Mutating a minibinder against a Dysgonomonas HU protein

The target is an HU family DNA-binding protein from Dysgonomonas.

Target sequence: MMDESKLCDNIRNSLKAKGIDLSERDISNLYASTMSNMYTILDEGKTIDISDFGSFWRKKTEPASVTFFKPIERLLERINTRKK

Starting binder: SDLADDLLDELLEEFFGLGEEYEYEEVYYYFGDNRVPAMIFVVILANAIGKIKTEKQRNKIKSDLEDIIKANDDGDKDATRKAIQKLQKDIANA

In silico complex, binder last:
Amino acid sequence: MMDESKLCDNIRNSLKAKGIDLSERDISNLYASTMSNMYTILDEGKTIDISDFGSFWRKKTEPASVTFFKPIERLLERINTRKK
Amino acid sequence: SDLADDLLDELLEEFFGLGEEYEYEEVYYYFGDNRVPAMIFVVILANAIGKIKTEKQRNKIKSDLEDIIKANDDGDKDATRKAIQKLQKDIANA
């Protein structure tokens, strides 16, 4: 599980390197609002399409819902060729 | 390496356990797991960061992010959803 604090710090630093200087509060706001929005979309049974990455959708199955991910071909190739 | 690529590599390692080969069209999933929205957040931001090559792109992405923050601060869930959709559209069109 990714540490939320570390995740937010990494994103904040990356944005700052590109000239977008957001406060810790602003980054936490983005994190929370995006998570809530995406969770709601999945609960509505809709597909989340992420450019240059892939698609997510949730399907009700027994005993709980399952979230599926289909990567774009280029990303799948990257995933399949990484080795420890 | 690019900072956005490093962030994406960390995400892929954490969520997919990269080191195993998968067939084309293989699907990944997480049962009842709030980590999927966190993964989506990282991907959206990594893509946005990676698309910034010019001042014009930076200003557009900055404005999109600020609009999400303001809409959420206002407690306006519909405006927040639309602002996130606009960010995603601007990333896709960059």

All structures and binding effects here come from computation, not measurement.

Trial 1 mutates binder leucine 12 to phenylalanine and phenylalanine 16 to methionine, and the variant is predicted to bind about as well as the starting design, which remains the incumbent. Position 12 keeps target Leu75 and Ile79 but loses Phe53, which binder Phe15 picks up. Position 16 moves from target Phe69 to Ile79. These greasy side chains seem simply to trade partners.

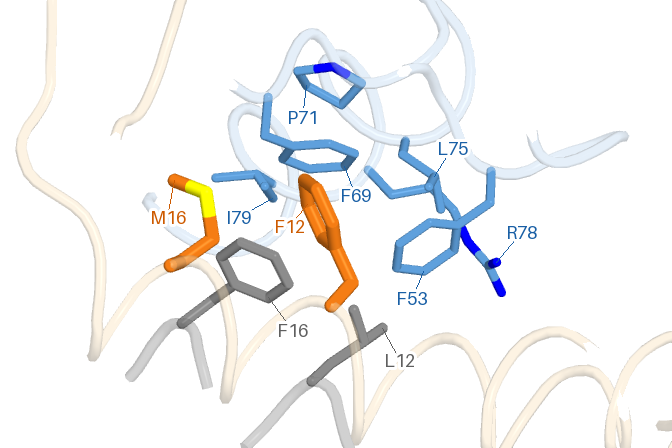
Leucine 12 to phenylalanine and phenylalanine 16 to methionine near target Phe53, Phe69 and Ile79, with old side chains gray, new ones orange and target residues blue. Only one of the repeated predictions is pictured each time, with dashes for its possible hydrogen bonds; a bond that most other predictions lack is treated as absent in the text.

When trial 2 introduces alanine 38 to leucine and asparagine 72 to tyrosine, predicted binding improves. In the binder's second helix, Ala38 touches only target Tyr31, while leucine also reaches Met2 and Leu7. In the third helix, Tyr72 gives up a hydrogen bond to target Asn29 but lies against Asn29, Ala32 and Ser33. Burying more surface probably helps, though neither mutation can be credited alone. This variant becomes the incumbent.

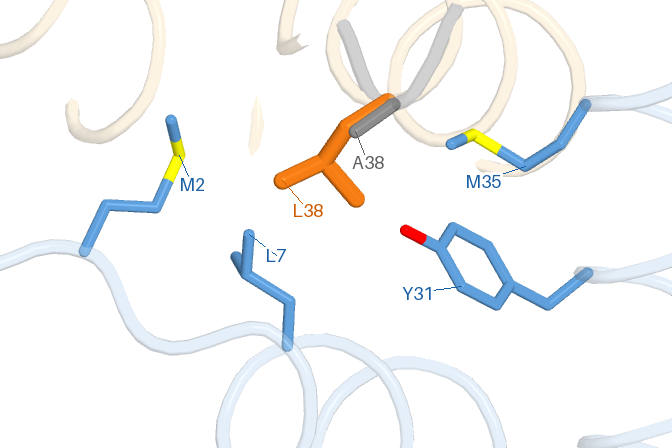
Alanine 38 to leucine, with target Met2, Leu7 and Tyr31.

With leucine 7 to methionine and tyrosine 28 to phenylalanine in trial 3, the modelled interaction is essentially undisturbed. Met7 keeps target Ile11 and adds Asn10. Lacking a hydroxyl, loop residue Phe28 loses the hydrogen bond to target Asn80, along with contact with Leu76 and Ile79, but holds Phe69 and Pro71. The incumbent stays.

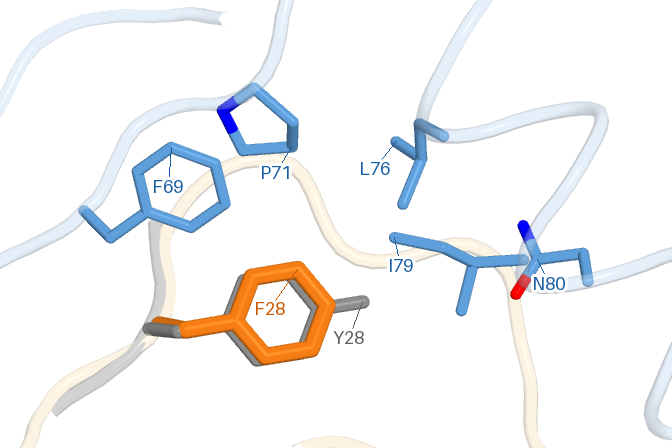
Tyrosine 28 to phenylalanine, with target Phe69, Pro71 and Asn80.

Trial 4, with glutamate 10 to methionine, leucine 12 to valine and proline 37 to lysine, gives a worse predicted binder than the incumbent. Met10 finds no lasting partner, and Lys37 keeps proline's contacts with target Met35 and Tyr39. Val12 loses target Leu75 and Arg78, touching Ile79 and Arg82 instead. Valine may be too short for a patch that both leucine and phenylalanine reach.

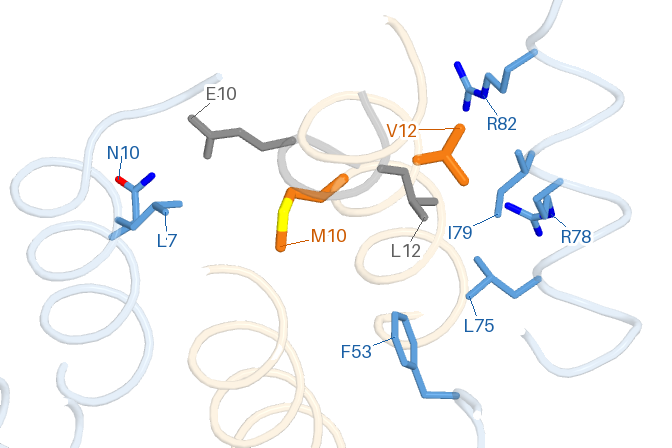
Leucine 12 to valine and glutamate 10 to methionine, with target Asn10, Leu75 and Ile79.

When trial 5 brings in leucine 7 to isoleucine, leucine 45 to isoleucine and isoleucine 52 to glutamine, predicted binding declines sharply. In the incumbent, both leucines rest on target Ile11, and loop residue Ile52 lies against target Lys18, hydrogen-bonding to it through the backbone. The variant has no reliable docked structure, so new contacts cannot identify the cause.

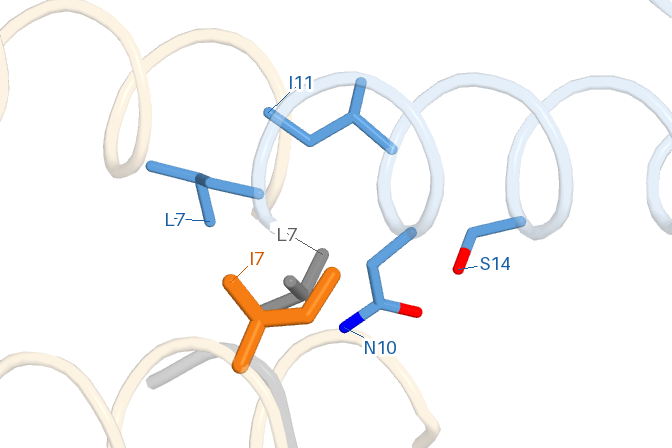
Leucine 7 to isoleucine, with target Asn10, Ile11 and Ser14.

Under trial 6's glutamate 26 to tryptophan and aspartate 73 to valine, the computed interaction is about unchanged. Binder Glu26 loses its salt bridge to target Lys70, and Asp73 its links to target Arg25 and Asn29. The replacements only graze the target, suggesting these polar contacts are dispensable. Neither mutation is kept.

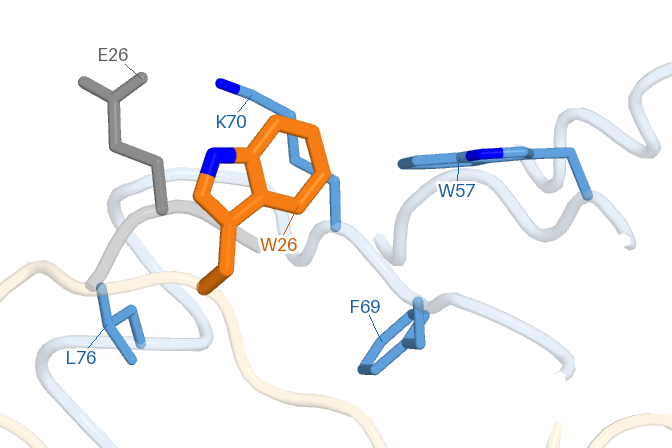
Glutamate 26 to tryptophan, with target Phe69 and Lys70.

Trial 7 changes aspartate 9 to tryptophan and leucine 65 to tryptophan, making a far worse predicted binder. The incumbent's Asp9 pairs with target Arg78, and its Leu65 nestles among target Leu15, Ile20 and Leu30. The variant cannot be placed with confidence. Crowding at 65 is plausible, but the lost charge at 9 could matter too.

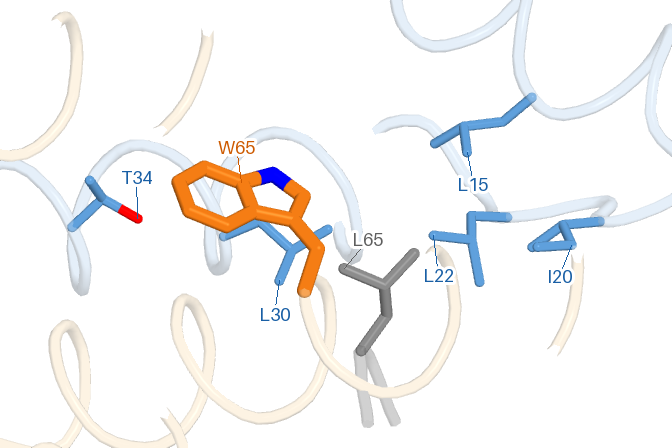
Leucine 65 to tryptophan, overlaid on the earlier design's pose, with target Leu15, Ile20 and Leu30.

When trial 8 introduces glutamate 14 to threonine and tyrosine 22 to arginine, predicted binding holds steady. Threonine touches target Met2 as glutamate does. Binder Tyr22 has no stable partner, and arginine merely brushes target Asn80 and Lys83. With little apparently at stake, the incumbent stands.

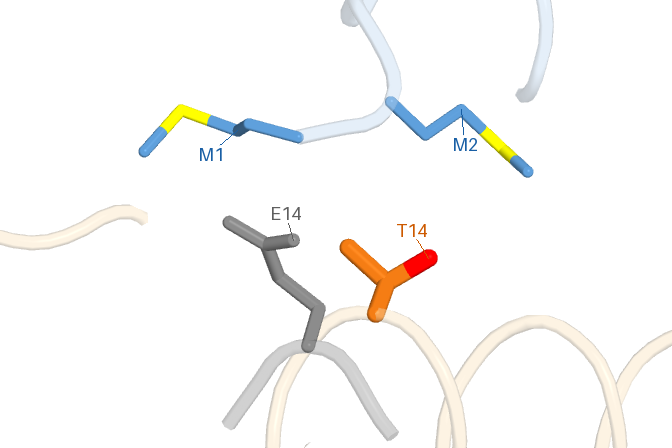
Glutamate 14 to threonine, with target Met1 and Met2.

With tyrosine 28 to phenylalanine, tyrosine 29 to isoleucine and isoleucine 52 to glutamate in trial 9, the modelled interaction is severely undermined, leaving no trustworthy pose. Phe28 is tolerated in trial 3, so suspicion falls on replacing binder Tyr29, which covers target Val66 and Phe68, or on again making position 52 polar.

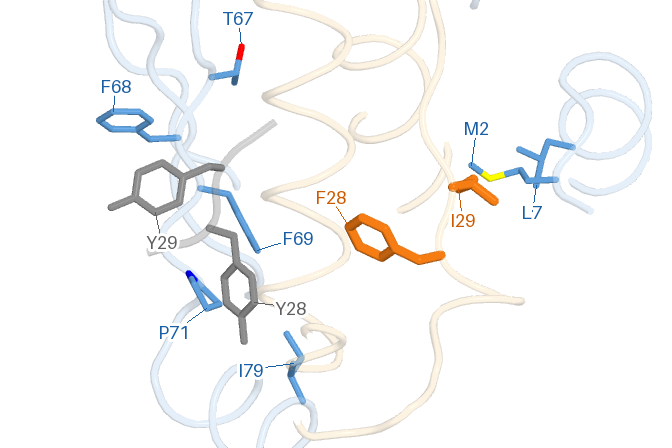
Tyrosine 28 to phenylalanine and tyrosine 29 to isoleucine, overlaid on the earlier design's pose, with target Phe68, Phe69 and Pro71.

Trial 10, with leucine 18 to aspartate, tyrosine 28 to tryptophan and glycine 32 to glutamine, is predicted to roughly match the incumbent, which stays. Position 18 has no steady partner either way. Trp28 only skims target Phe68 and Phe69, and Gln32 loses glycine's backbone hydrogen bond to target Ser65. Binder Tyr24 gains target Glu73 and Leu76, so the loop may compensate by shifting.

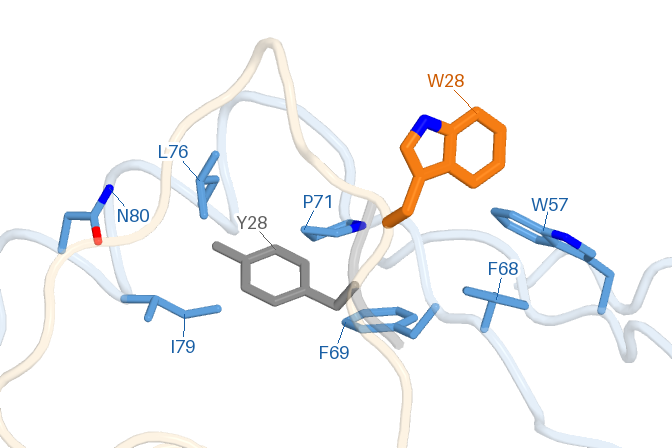
Tyrosine 28 to tryptophan, with target Phe68, Phe69 and Pro71.

When trial 11 introduces glutamate 21 to aspartate and proline 37 to aspartate, computed binding holds about level. The shorter Asp21 loses a salt bridge to target Lys83. Asp37 leaves target Tyr39, keeps Met35 and hydrogen-bonds to Tyr31, perhaps an even exchange. The incumbent is retained.

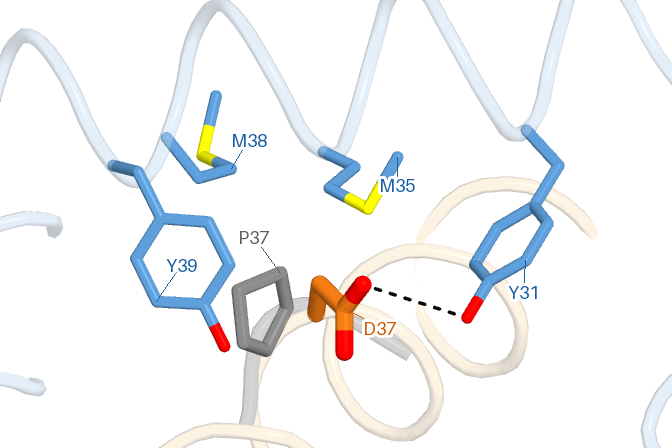
Proline 37 to aspartate, with target Tyr31, Met35 and Tyr39.

With isoleucine 52 to aspartate and isoleucine 68 to phenylalanine in trial 12, the predicted interaction is badly undermined, and no dependable complex emerges. Phenylalanine may crowd target Leu30, against which binder Ile68 sits. Yet every polar replacement of Ile52 accompanies a collapse, even acids that might pair with target Lys18. Isoleucine may support the loop or cover the lysine's hydrocarbon stem, though it is never mutated alone.

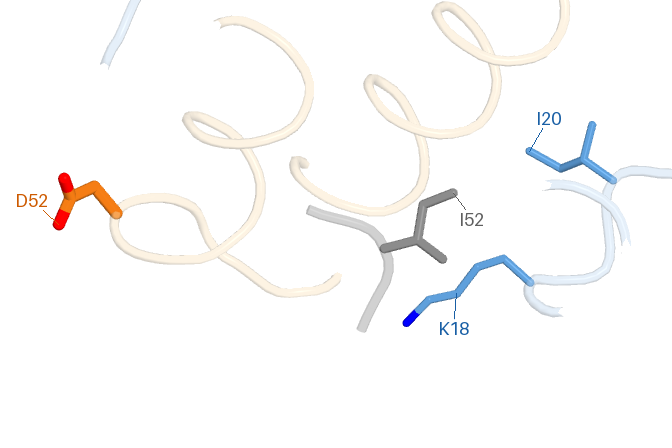
Isoleucine 52 to aspartate, overlaid on the earlier design's pose, with target Lys18 and Ile20.

Trial 13 mutates glutamate 14 to leucine, glutamate 21 to asparagine and leucine 65 to isoleucine, giving about as good a predicted binder as the incumbent, which stays. Leu14 adds target Leu7 to Met2, while Asn21 loses target Lys83. Ile65 trades target Leu15 and Ile20 for Leu22, keeping Leu30. Set beside trial 7, this suggests the site suits a medium aliphatic side chain.

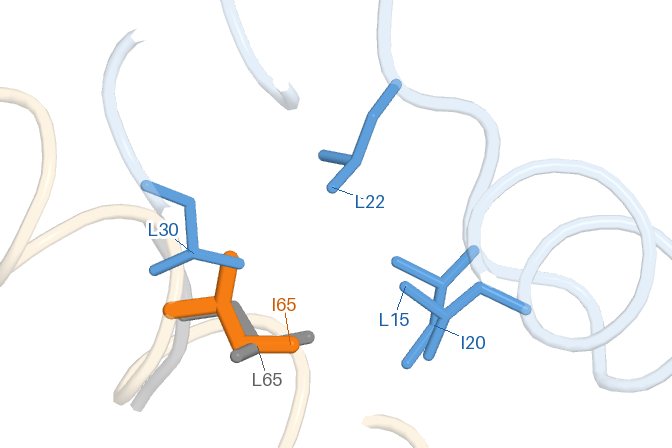
Leucine 65 to isoleucine, with target Leu15, Leu22 and Leu30.

When trial 14 introduces tyrosine 22 to glutamate, phenylalanine 41 to aspartate and isoleucine 49 to valine, predicted binding declines. Position 22 remains unengaged, and Val49 keeps target Ser14, Leu15 and Lys18. Binder Phe41 fills a site formed by target Ile11, Leu30, Tyr31 and Thr34. Aspartate hydrogen-bonds to Thr34 but loses Ile11 and Leu30, so a charge in this largely hydrophobic site is the likeliest cause.

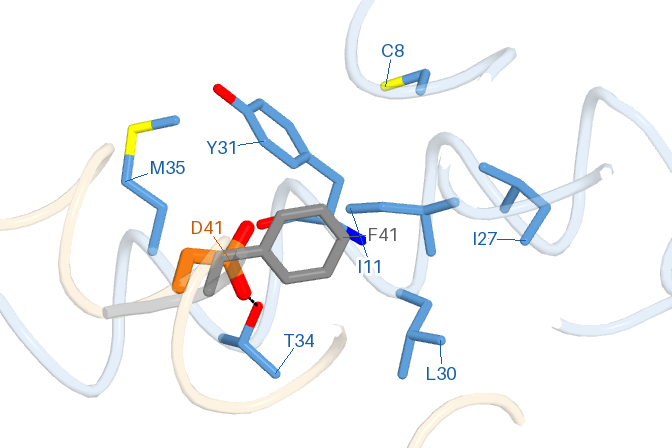
Phenylalanine 41 to aspartate, with target Ile11, Leu30, Tyr31 and Thr34.

With leucine 18 to arginine and leucine 38 to methionine in trial 15, the modelled interaction is largely undisturbed. Arg18 scarcely reaches target Met1. Met38 keeps target Leu7 and Tyr31 and swaps Met2 for Glu4, apparently doing leucine's job. The incumbent stands.

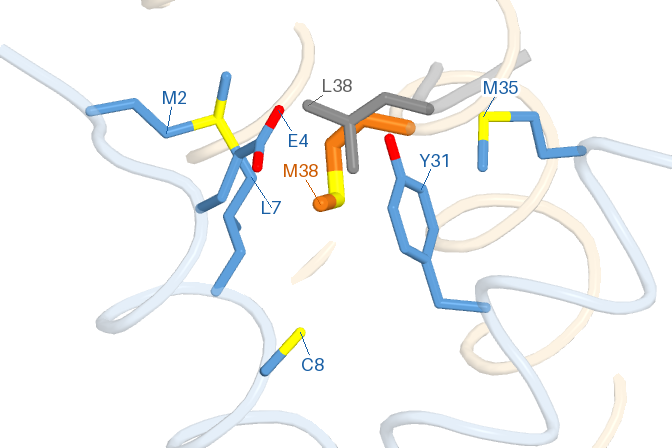
Leucine 38 to methionine, with target Glu4, Leu7 and Tyr31.

Trial 16, with glutamate 13 to aspartate, valine 36 to alanine and isoleucine 40 to valine, yields a better predicted binder and a new incumbent. Binder Glu13 has no steady partner, whereas Asp13 forms a salt bridge with target Arg82, which also bonds to the binder backbone at Leu12, Phe16 and Gly17. Ala36 keeps target Phe56 and trades Thr67 for Met38. Val40 keeps target Met38 and Phe56, exchanging Ile48 for Thr34 and Ile50. Smaller side chains may let the second helix sit closer, but the gain cannot be divided among the mutations.

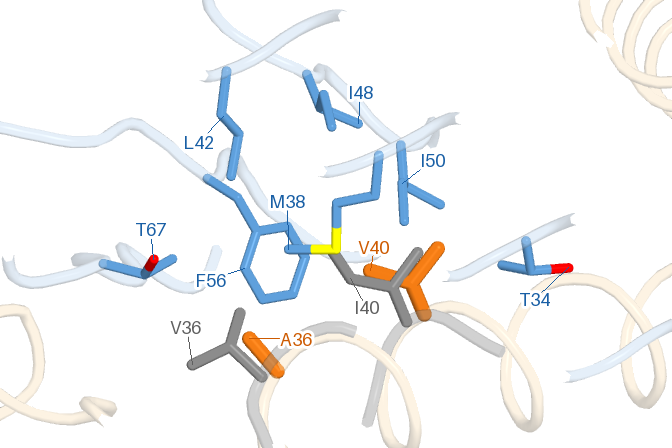
Isoleucine 40 to valine and valine 36 to alanine, with target Thr34, Met38, Ile50 and Phe56.

The best design overall carries the mutations of trials 2 and 16 and is predicted to bind better than the start: SDLADDLLDELLDEFFGLGEEYEYEEVYYYFGDNRAPLMVFVVILANAIGKIKTEKQRNKIKSDLEDIIKAYDDGDKDATRKAIQKLQKDIANA

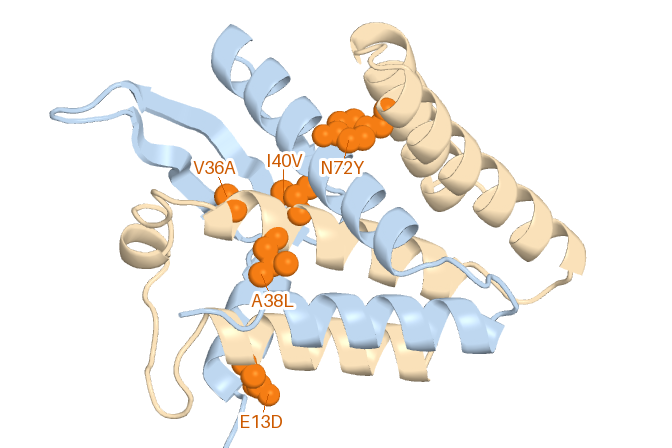
The final complex, with the target pale blue, the binder pale orange and side chains that differ from the start as orange spheres.

The predictions favor a hydrophobic second helix carrying the interface: Phe41 against target Ile11 and Leu30, leucine or methionine at 38 against target Leu7 and Tyr31, and compact residues at 36 and 40 by target Met38 and Phe56. Around it, they favor leucine or phenylalanine at 12 for target Leu75 and Ile79, aspartate at 13 for target Arg82, isoleucine at 52 beside target Lys18, a medium aliphatic at 65 for target Leu30, and tyrosine at 72 over target Ala32 and Ser33. Binder positions 14, 18, 21, 22 and 26 look forgiving. Although every setback involves several mutations, the predictions argue against a charge at 41, polar residues at 52, valine at 12 and bulky aromatics at 65 or 68.